# Editing a nanobody against a flavobacterial Nudix hydrolase

The surface this nanobody covers takes in the target's C-terminal helix and tail, a second helix and several neighbouring strands. The target is a Nudix hydrolase domain-containing protein from Flavobacteriia. Every structure and binding effect here is a model's prediction, and none is measured.

Target sequence: MKKIYRQAVMAVILNPDKKFLIGYSPRDKSYKFPQGGLEKGEDTISCIKRELKEELDYHLEERDILNVYQEKIAYPFPPDVHPVFIGQQLKIVKIRYNPKSNIIPQDDEFSVLHWISPEEMNQYNFEYREKAYHRALEICELI

Starting nanobody: QVQLVESGGGLVQPGRSLRLSCAASGYDIDFFSLAWYRQAPGKQRELVASIIISGSTKYADSVKGRFTISRDNGKNTVYLQMNSLKPEDTAVYYCNVGRKTYWGQGTQVTVSS

Predicted starting complex, target first:
Amino acid sequence: MKKIYRQAVMAVILNPDKKFLIGYSPRDKSYKFPQGGLEKGEDTISCIKRELKEELDYHLEERDILNVYQEKIAYPFPPDVHPVFIGQQLKIVKIRYNPKSNIIPQDDEFSVLHWISPEEMNQYNFEYREKAYHRALEICELI
Amino acid sequence: QVQLVESGGGLVQPGRSLRLSCAASGYDIDFFSLAWYRQAPGKQRELVASIIISGSTKYADSVKGRFTISRDNGKNTVYLQMNSLKPEDTAVYYCNVGRKTYWGQGTQVTVSS
């Protein structure tokens, strides 16, 4: 039987202090970057626009996309996280924060948001995503 | 369009100093890592110095203590201060933004008596 990784996109949103956005997921009982799976026929930019709107009520303008990286990160799912996928592969989009947009956590995805620096990563519990997220920071040139 | 223009190269005697500049346009370097690479004739292009967004720097062993990379985000410019130059520093020096994403055309540095 083929092992299937969910194809997804994640956002590394940077404010003027070069801190990035994370949120606490009550469902996962851990922190994560804004992220979501590709839908049928969706490209990376359409996906991340949709996910940021759904998760944060954030309106991403293409002029604020700093880079879409070719290298993906990946992490396996623990048992019982997903009925079909054994893990997730994520394309990474680096984004300049637009303070004119809303940034409002949605209760079913995030309960609280934080702007953090790479040095602050160890203050937050990322669970099974943590090693992959450190790789994402390297790819985004933050470490 | 993104343009990177290196300047400051030239012919100098051993032991002297040069300061290379790389001015960026169409591009906000504040959100990217910056680097200097060099390539001597018949050699592979090698990393000389890099500086990431947070300001942390890395240097090739052959230049540690002699070269300093810096950035001025207000002028959208990256610098390489090269002190105590040696003949083995002779190369074309290239500015790089975004970890090999954008390259300048290079500036020649020749260290010879």
């Amino acid at each position: 039987m083929k092992k299937i990784y969910r194809q997804a996109v994640m956002a590394v949103i940077l404010n003027p202090d070069k801190k990035f956005l994370i949120g606490y997921s009550p469902r996962d009982k851990s922190y994560k970057f804004p992220q979501g799976g590709l839908e049928k026929g969706e490209d990376t930019i359409s996906c991340i626009k949709r996910e940021l709107k759904e998760e944060l009520d954030y309106h991403l303008e293409e002029r604020d996309i700093l880079n879409v990286y070719q290298e993906k990160i990946a992490y396996p799912f623990p048992p019982d996280v997903h009925p079909v996928f054994i893990g997730q592969q994520l394309k990474i989009v680096k984004i300049r924060y637009n303070p004119k947009s809303n940034i409002i956590p949605q209760d079913d995805e995030f309960s609280v948001l934080h702007w953090i620096s790479p040095e602050e990563m160890n203050q937050y519990n990322f669970e099974y995503r943590e090693k992959a997220y450190h790789r994402a920071l390297e790819i985004c040139e933050l470490i | 369009q993104v343009q990177l223009v290196e300047s400051g190269g030239g012919l100098v005697q051993p032991g002297r100093s040069l300061r290379l500049s790389c001015a960026a346009s169409g591009y906000d370097i504040d959100f990217f890592s910056l680097a200097w690479y060099r390539q001597a004739p018949g050699k592979q292009r090698e990393l000389v110095a890099s500086i990431i967004i947070s300001g942390s720097t890395k240097y090739a062993d052959s230049v540690k203590g002699r070269f300093t990379i810096s950035r001025d985000n207000g002028k959208n410019t990256v610098y390489l201060q090269m002190n105590s130059l040696k003949p083995e520093d002779t190369a074309v020096y290239y500015c790089n933004v975004g970890r090999k994403t954008y390259w300048g055309q290079g500036t020649q540095v020749t260290v010879s008596s």

Residues are numbered sequentially along each chain, without an antibody numbering scheme. Each round edits the best nanobody so far, called the template.

## Round 1: p.Ser33Ala

Ser33 sits in CDR1 of the starting design, which the model cannot place reliably. Hypothetically, would alanine make binding worse or better?

Better, by prediction, and the edit enters the template. Ala33 rests against the target's Glu141 and hydrogen-bonds to it through its own backbone. A small nonpolar side chain may suit this close approach.

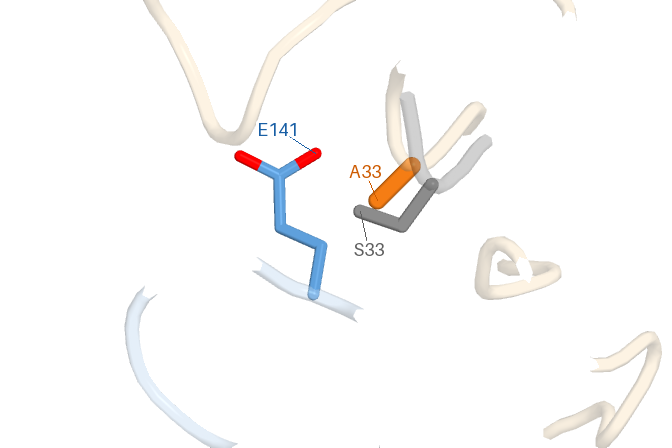
p.Ser33Ala beside the target's Glu141, with the old side chain gray, the new one orange and target residues blue. Throughout, dashed lines are the polar contacts of just the one model drawn; the description keeps to bonds found in a majority of the models.

## Round 2: p.Ser56Tyr

Ser56, in CDR2, has no lasting contact with the target. Might tyrosine make this a weaker binder?

Yes, it is predicted to be weaker, so the template stands. The binding position becomes uncertain, perhaps because the ring fits poorly among its present neighbours.

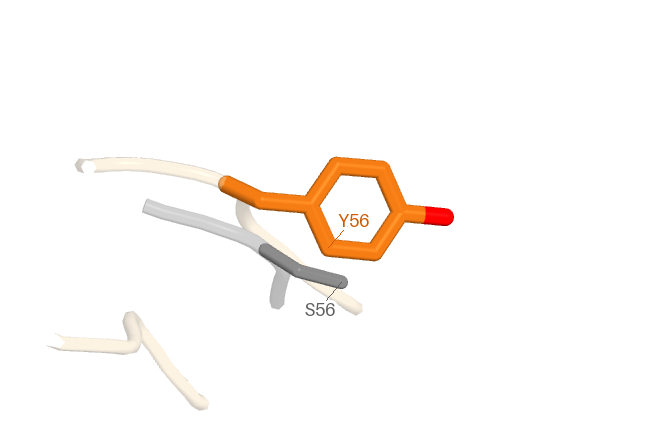
p.Ser56Tyr, with no target residue near enough to draw.

## Round 3: p.Thr101Arg

Thr101, in CDR3, also lacks a consistent partner. Does arginine weaken the interaction?

No, the modelled interaction is essentially unaffected, and the edit is not kept. Arg101 reaches the target's Asn67, but that hydrogen bond may merely replace one with water.

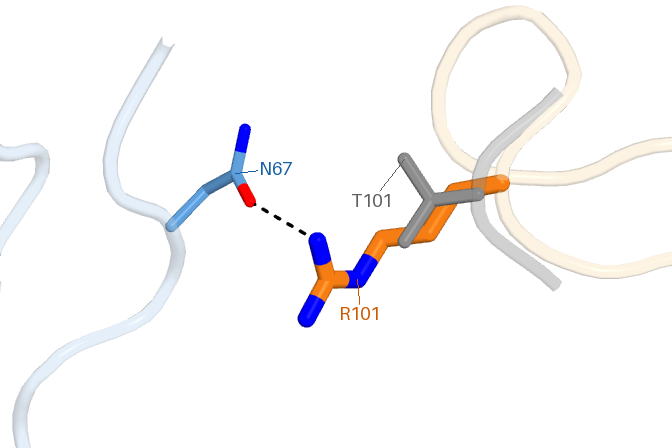
p.Thr101Arg beside the target's Asn67.

## Round 4: p.Phe32Trp, p.Ala33Ser, p.Ser56Arg, p.Arg99Lys

The binder's Phe32 touches the target's Leu66, Ala33 and Arg99 meet its Glu141, and Arg99 also bonds to its Glu138 backbone. Ser56 is free. With these four edits, should we expect improvement?

No, expect a steep decline, leaving the template unchanged. No reliable complex emerges. Undoing the helpful alanine is one suspect, though no edit is isolated.

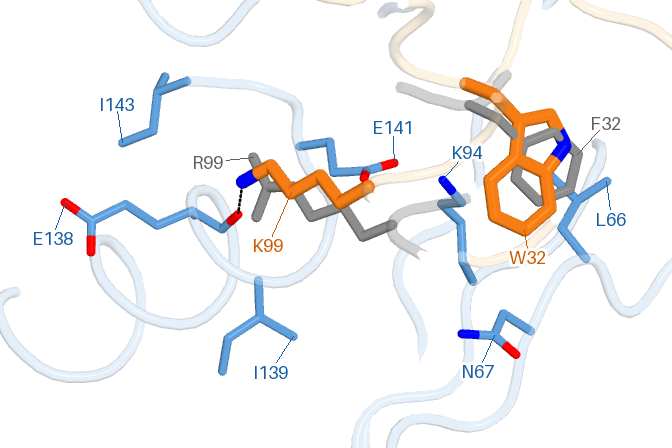
p.Phe32Trp and p.Arg99Lys, with target residues including Leu66, Glu138 and Glu141.

## Round 5: p.Ile52Thr, p.Ser56Tyr

In CDR2, Ile52 leans on the target's final residue, Ile143, while Ser56 has no partner. Which way does binding move with this pair?

Sharply upward in the prediction, and both edits join the template. Thr52 hydrogen-bonds to the target's Leu142 backbone and touches Leu142 and Ile143. Tyr56 bonds to the target's Glu119 and lies against Ile143. The binder's unedited Ser54 also gains contacts with the target's Pro118 and Leu142.

Tyrosine alone fared worse, so the smaller, polar Thr52 may seat the loop where the ring becomes useful. Thr52 is never tested alone.

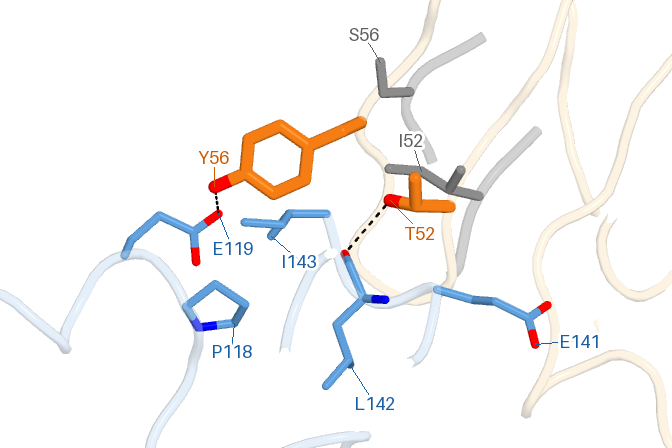
p.Ile52Thr and p.Ser56Tyr, with target residues including Glu119, Leu142 and Ile143.

## Round 6: p.Ser54Gly

Ser54 now touches the target's Pro118 and bonds to its Leu142 backbone through both side chain and backbone. Does glycine cost us anything?

Yes, some predicted binding is lost, so serine stays. Only the backbone-to-backbone bond survives, suggesting that the side chain helps hold the target's tail.

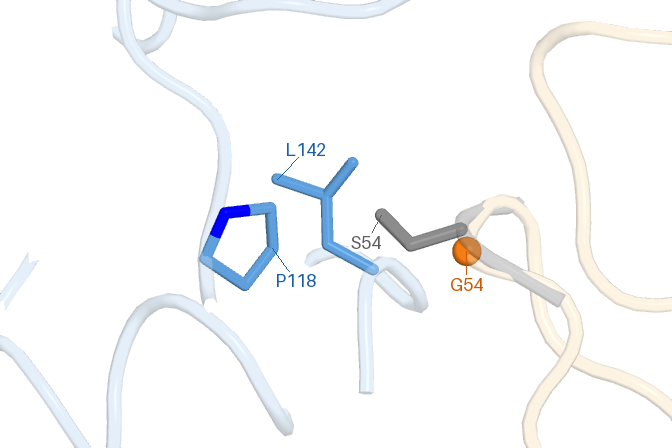
p.Ser54Gly beside the target's Pro118 and Leu142.

## Round 7: p.Asp30Glu, p.Ser54Thr, p.Lys100Gly, p.Thr101Arg

CDR1's Asp30 forms a salt bridge with the target's Lys18, and Ser54 holds its Pro118 and Leu142. Lys100 and Thr101 have no stable contacts. Would these edits make binding worse or better?

Better in the model, and all four carry forward. Glu30 keeps the salt bridge, Gly100 stays unengaged and Arg101 bonds to the target's Asn67. Thr54 keeps the hydroxyl bond, loses the backbone-to-backbone one and nestles against the target's Leu142. Its extra methyl may help, but the credit belongs to the group.

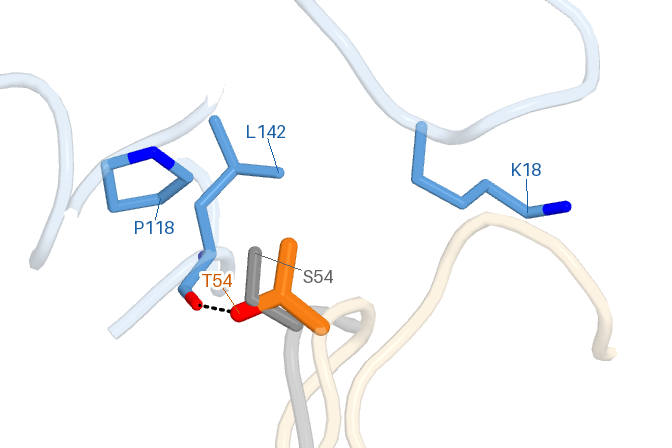
p.Ser54Thr, with the target's Lys18, Pro118 and Leu142.

## Round 8: p.Ala33Val, p.Gly98Arg, p.Arg99Glu, p.Arg101Lys

Ala33 and Arg99 contact the target's Glu141, which Gly98 just grazes. Arg99 also bonds to the target's Glu138 and Ile143 backbones, and Arg101 to its Asn67. Might this set make a weaker binder?

Yes, a far weaker one by prediction, and it is dropped. The model cannot settle on a complex. Glu99 would face an acidic patch, and added bulk at binder positions 33 and 98 may crowd it.

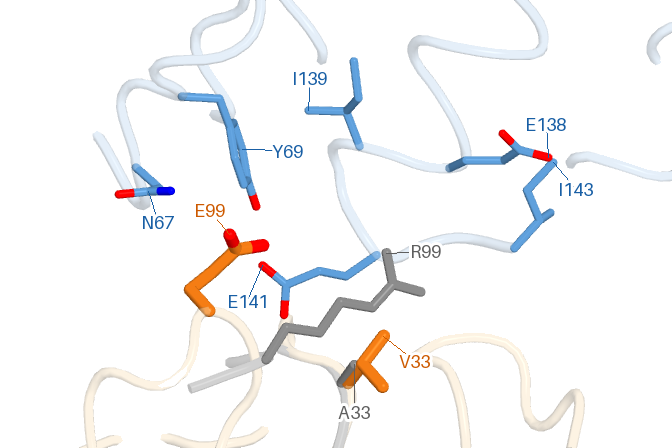
p.Arg99Glu and p.Ala33Val laid onto the earlier design's pose, near the target's Glu138, Glu141 and Ile143.

## Round 9: p.Phe31Val, p.Phe32Tyr, p.Ala33Tyr, p.Arg99Ser

CDR1's Phe31 lies against the target's Leu14, Lys18, Leu66 and Arg96, with a backbone bond to its Lys94. Phe32 shares Leu66, while Ala33 and Arg99 meet the target's Glu141. Do these edits weaken the interaction?

Yes, the computed interaction weakens greatly, and none is kept. Docking becomes unreliable. Plausibly valine underfills Phe31's site, Tyr33 is too large, or serine lacks arginine's reach.

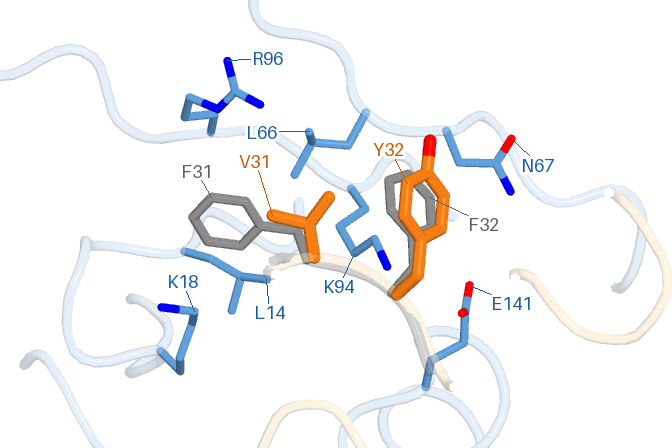
p.Phe31Val and p.Phe32Tyr laid onto the earlier design's pose, near the target's Leu14, Leu66 and Arg96.

## Round 10: p.Glu30Ala, p.Phe31Leu, p.Phe32Glu, p.Tyr56Trp

Glu30 pairs with the target's Lys18, both phenylalanines cover its Leu66, and Tyr56 spans its Glu119 and Ile143. Should we expect these edits to improve the binder?

No, expect a large decline; the template holds. No dependable placement remains. Removing a salt bridge while putting charge beside a leucine could explain it.

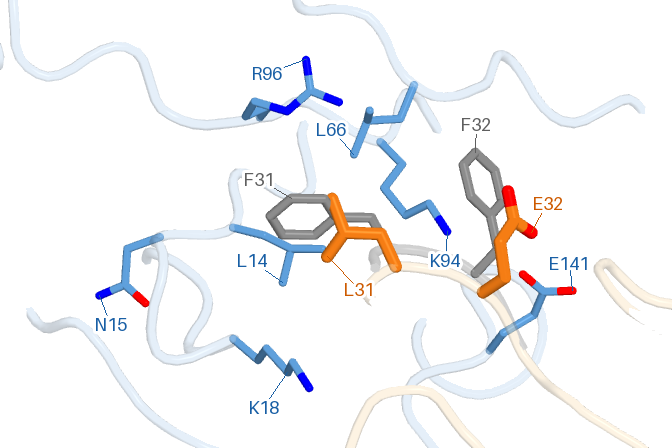
p.Phe31Leu and p.Phe32Glu, with target residues including Leu14, Lys18 and Leu66.

## Round 11: p.Asp28Ser, p.Glu30Gln, p.Phe31Arg, p.Gly98Thr

In CDR1, Asp28 and Glu30 form salt bridges with the target's Arg96 and Lys18, and Phe31 touches both partners. Gly98 skims the target's Glu141. In which direction does binding change?

Far downward in the prediction, so these edits are discarded. The binding position is unresolved, possibly because both acids vanish and Arg31 brings positive charge to an already basic patch.

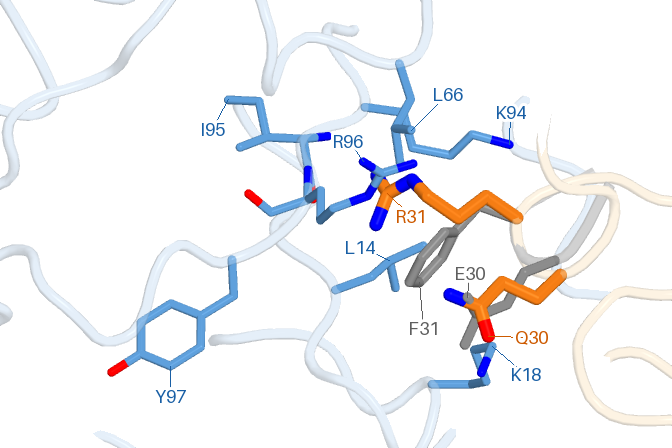
p.Phe31Arg and p.Glu30Gln laid onto the earlier design's pose, near the target's Lys18, Lys94 and Arg96.

## Round 12: p.Asp28Glu, p.Ile53Thr, p.Thr54Ser, p.Tyr56His

Asp28 pairs with the target's Arg96, and CDR2's Ile53 touches its Lys18, Lys94, Glu141 and Leu142. Thr54 and Tyr56 rest on the target's Leu142 and Ile143, respectively. Does this set cost us anything?

Yes, modelled binding falls, and the template stays. Glu28 preserves the salt bridge, Thr53 and His56 add bonds to the target's backbone, and Phe32 reaches its Lys94. However, Thr53 loses close packing with the target's Lys94 and Glu141, Ser54 with Leu142, and His56 with Ile143. The new bonds apparently cannot make up for that.

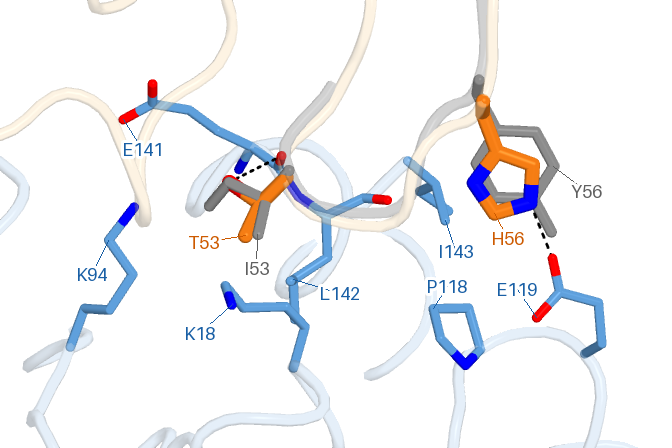
p.Ile53Thr and p.Tyr56His, with target residues including Lys94, Glu141, Leu142 and Ile143.

## Round 13: p.Phe31Asn, p.Tyr56Ile, p.Arg99Asn, p.Arg101Gly

Phe31 covers the target's Leu14 and Leu66, Tyr56 and Arg99 engage its tail, and Arg101 reaches its Asn67. Hypothetically, would these replacements be worse or better?

Much worse, the model predicts, and they are set aside. It finds no convincing complex, probably because all three loops lose contacting groups at once.

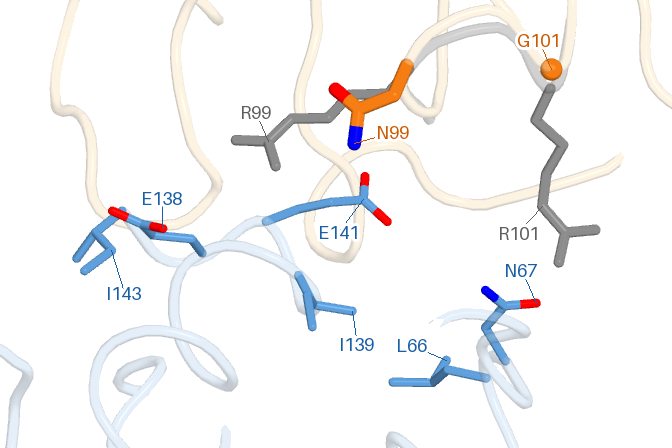
p.Arg99Asn and p.Arg101Gly laid onto the earlier design's pose, near the target's Asn67, Glu138 and Glu141.

## Round 14: p.Thr52His, p.Thr54Gln

Both threonines touch the target's Leu142 and hydrogen-bond to its backbone. Might histidine and glutamine make a weaker binder?

Yes, predicted binding is far weaker, so the threonines remain. The model no longer places the binder reliably. Both replacements can donate hydrogen bonds, but may be too long for this tight spot.

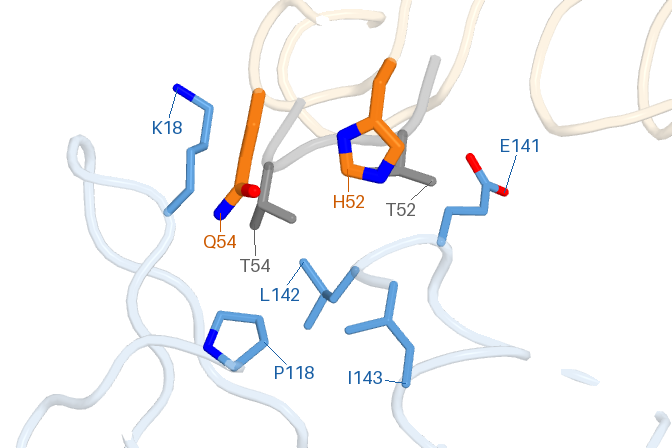
p.Thr52His and p.Thr54Gln, with target residues including Pro118, Leu142 and Ile143.

## Round 15: p.Phe32Gly, p.Tyr56Trp

Phe32 rests on the target's Leu66, and Tyr56 contacts its Glu119 and Ile143. Does this pair weaken the interaction?

Yes, the predicted interaction weakens, and the pair is not adopted. Trp56 retains both partners, whereas Gly32 leaves Leu66 and only brushes the target's Glu141. The missing phenyl ring is the likelier cause, though it is not isolated.

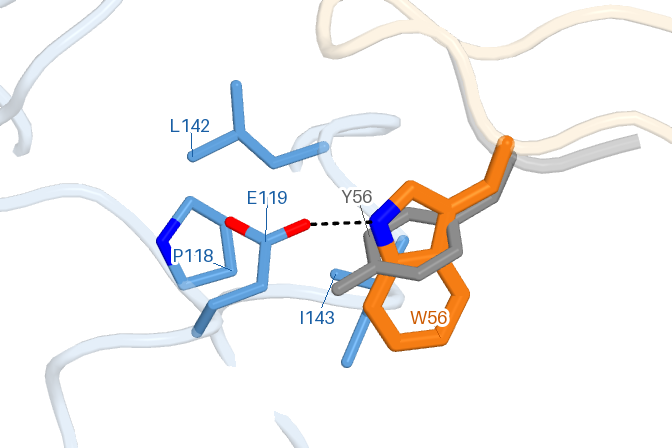
p.Tyr56Trp, with the target's Pro118, Glu119, Leu142 and Ile143.

## What this target wants from a binder

The best design is the round 7 template, with a confidently modelled interface and far better predicted binding than the start. It carries p.Asp30Glu, p.Ser33Ala, p.Ile52Thr, p.Ser54Thr, p.Ser56Tyr, p.Lys100Gly and p.Thr101Arg.

Final nanobody: QVQLVESGGGLVQPGRSLRLSCAASGYDIEFFALAWYRQAPGKQRELVASITITGYTKYADSVKGRFTISRDNGKNTVYLQMNSLKPEDTAVYYCNVGRGRYWGQGTQVTVSS

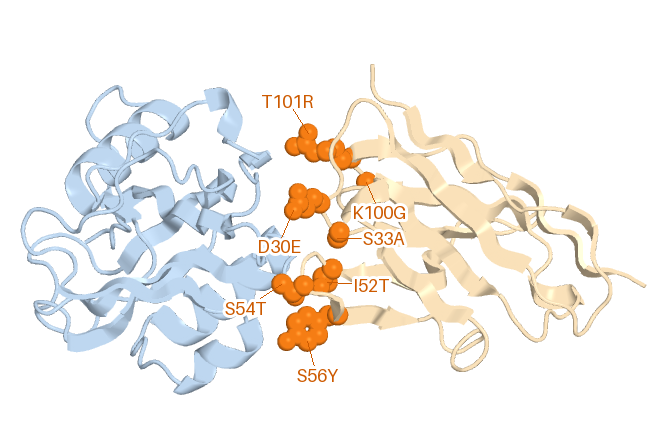
The whole final complex, with the target pale blue, the binder pale orange and side chains that differ from the start as orange spheres.

In CDR1, the predictions favor acids at positions 28 and 30 facing the target's Arg96 and Lys18, phenylalanines at 31 and 32 over its Leu66, and a small alanine at 33 beside its Glu141.

In CDR2, they favor short hydroxyl side chains at 52 and 54 for the target's Leu142 backbone, with hydrophobic Ile53 between them. Tyr56, reaching the target's Glu119 and Ile143, is favored in company with Thr52. In CDR3, they favor keeping Arg99 against the target's acidic C-terminal region, while Arg101 alone makes little difference.

The predictions argue against removing the CDR1 rings or acids, enlarging binder positions 33, 52 and 54, replacing Arg99, and trading close packing for extra hydrogen bonds. These warnings rest on combined edits, so each position's share remains uncertain.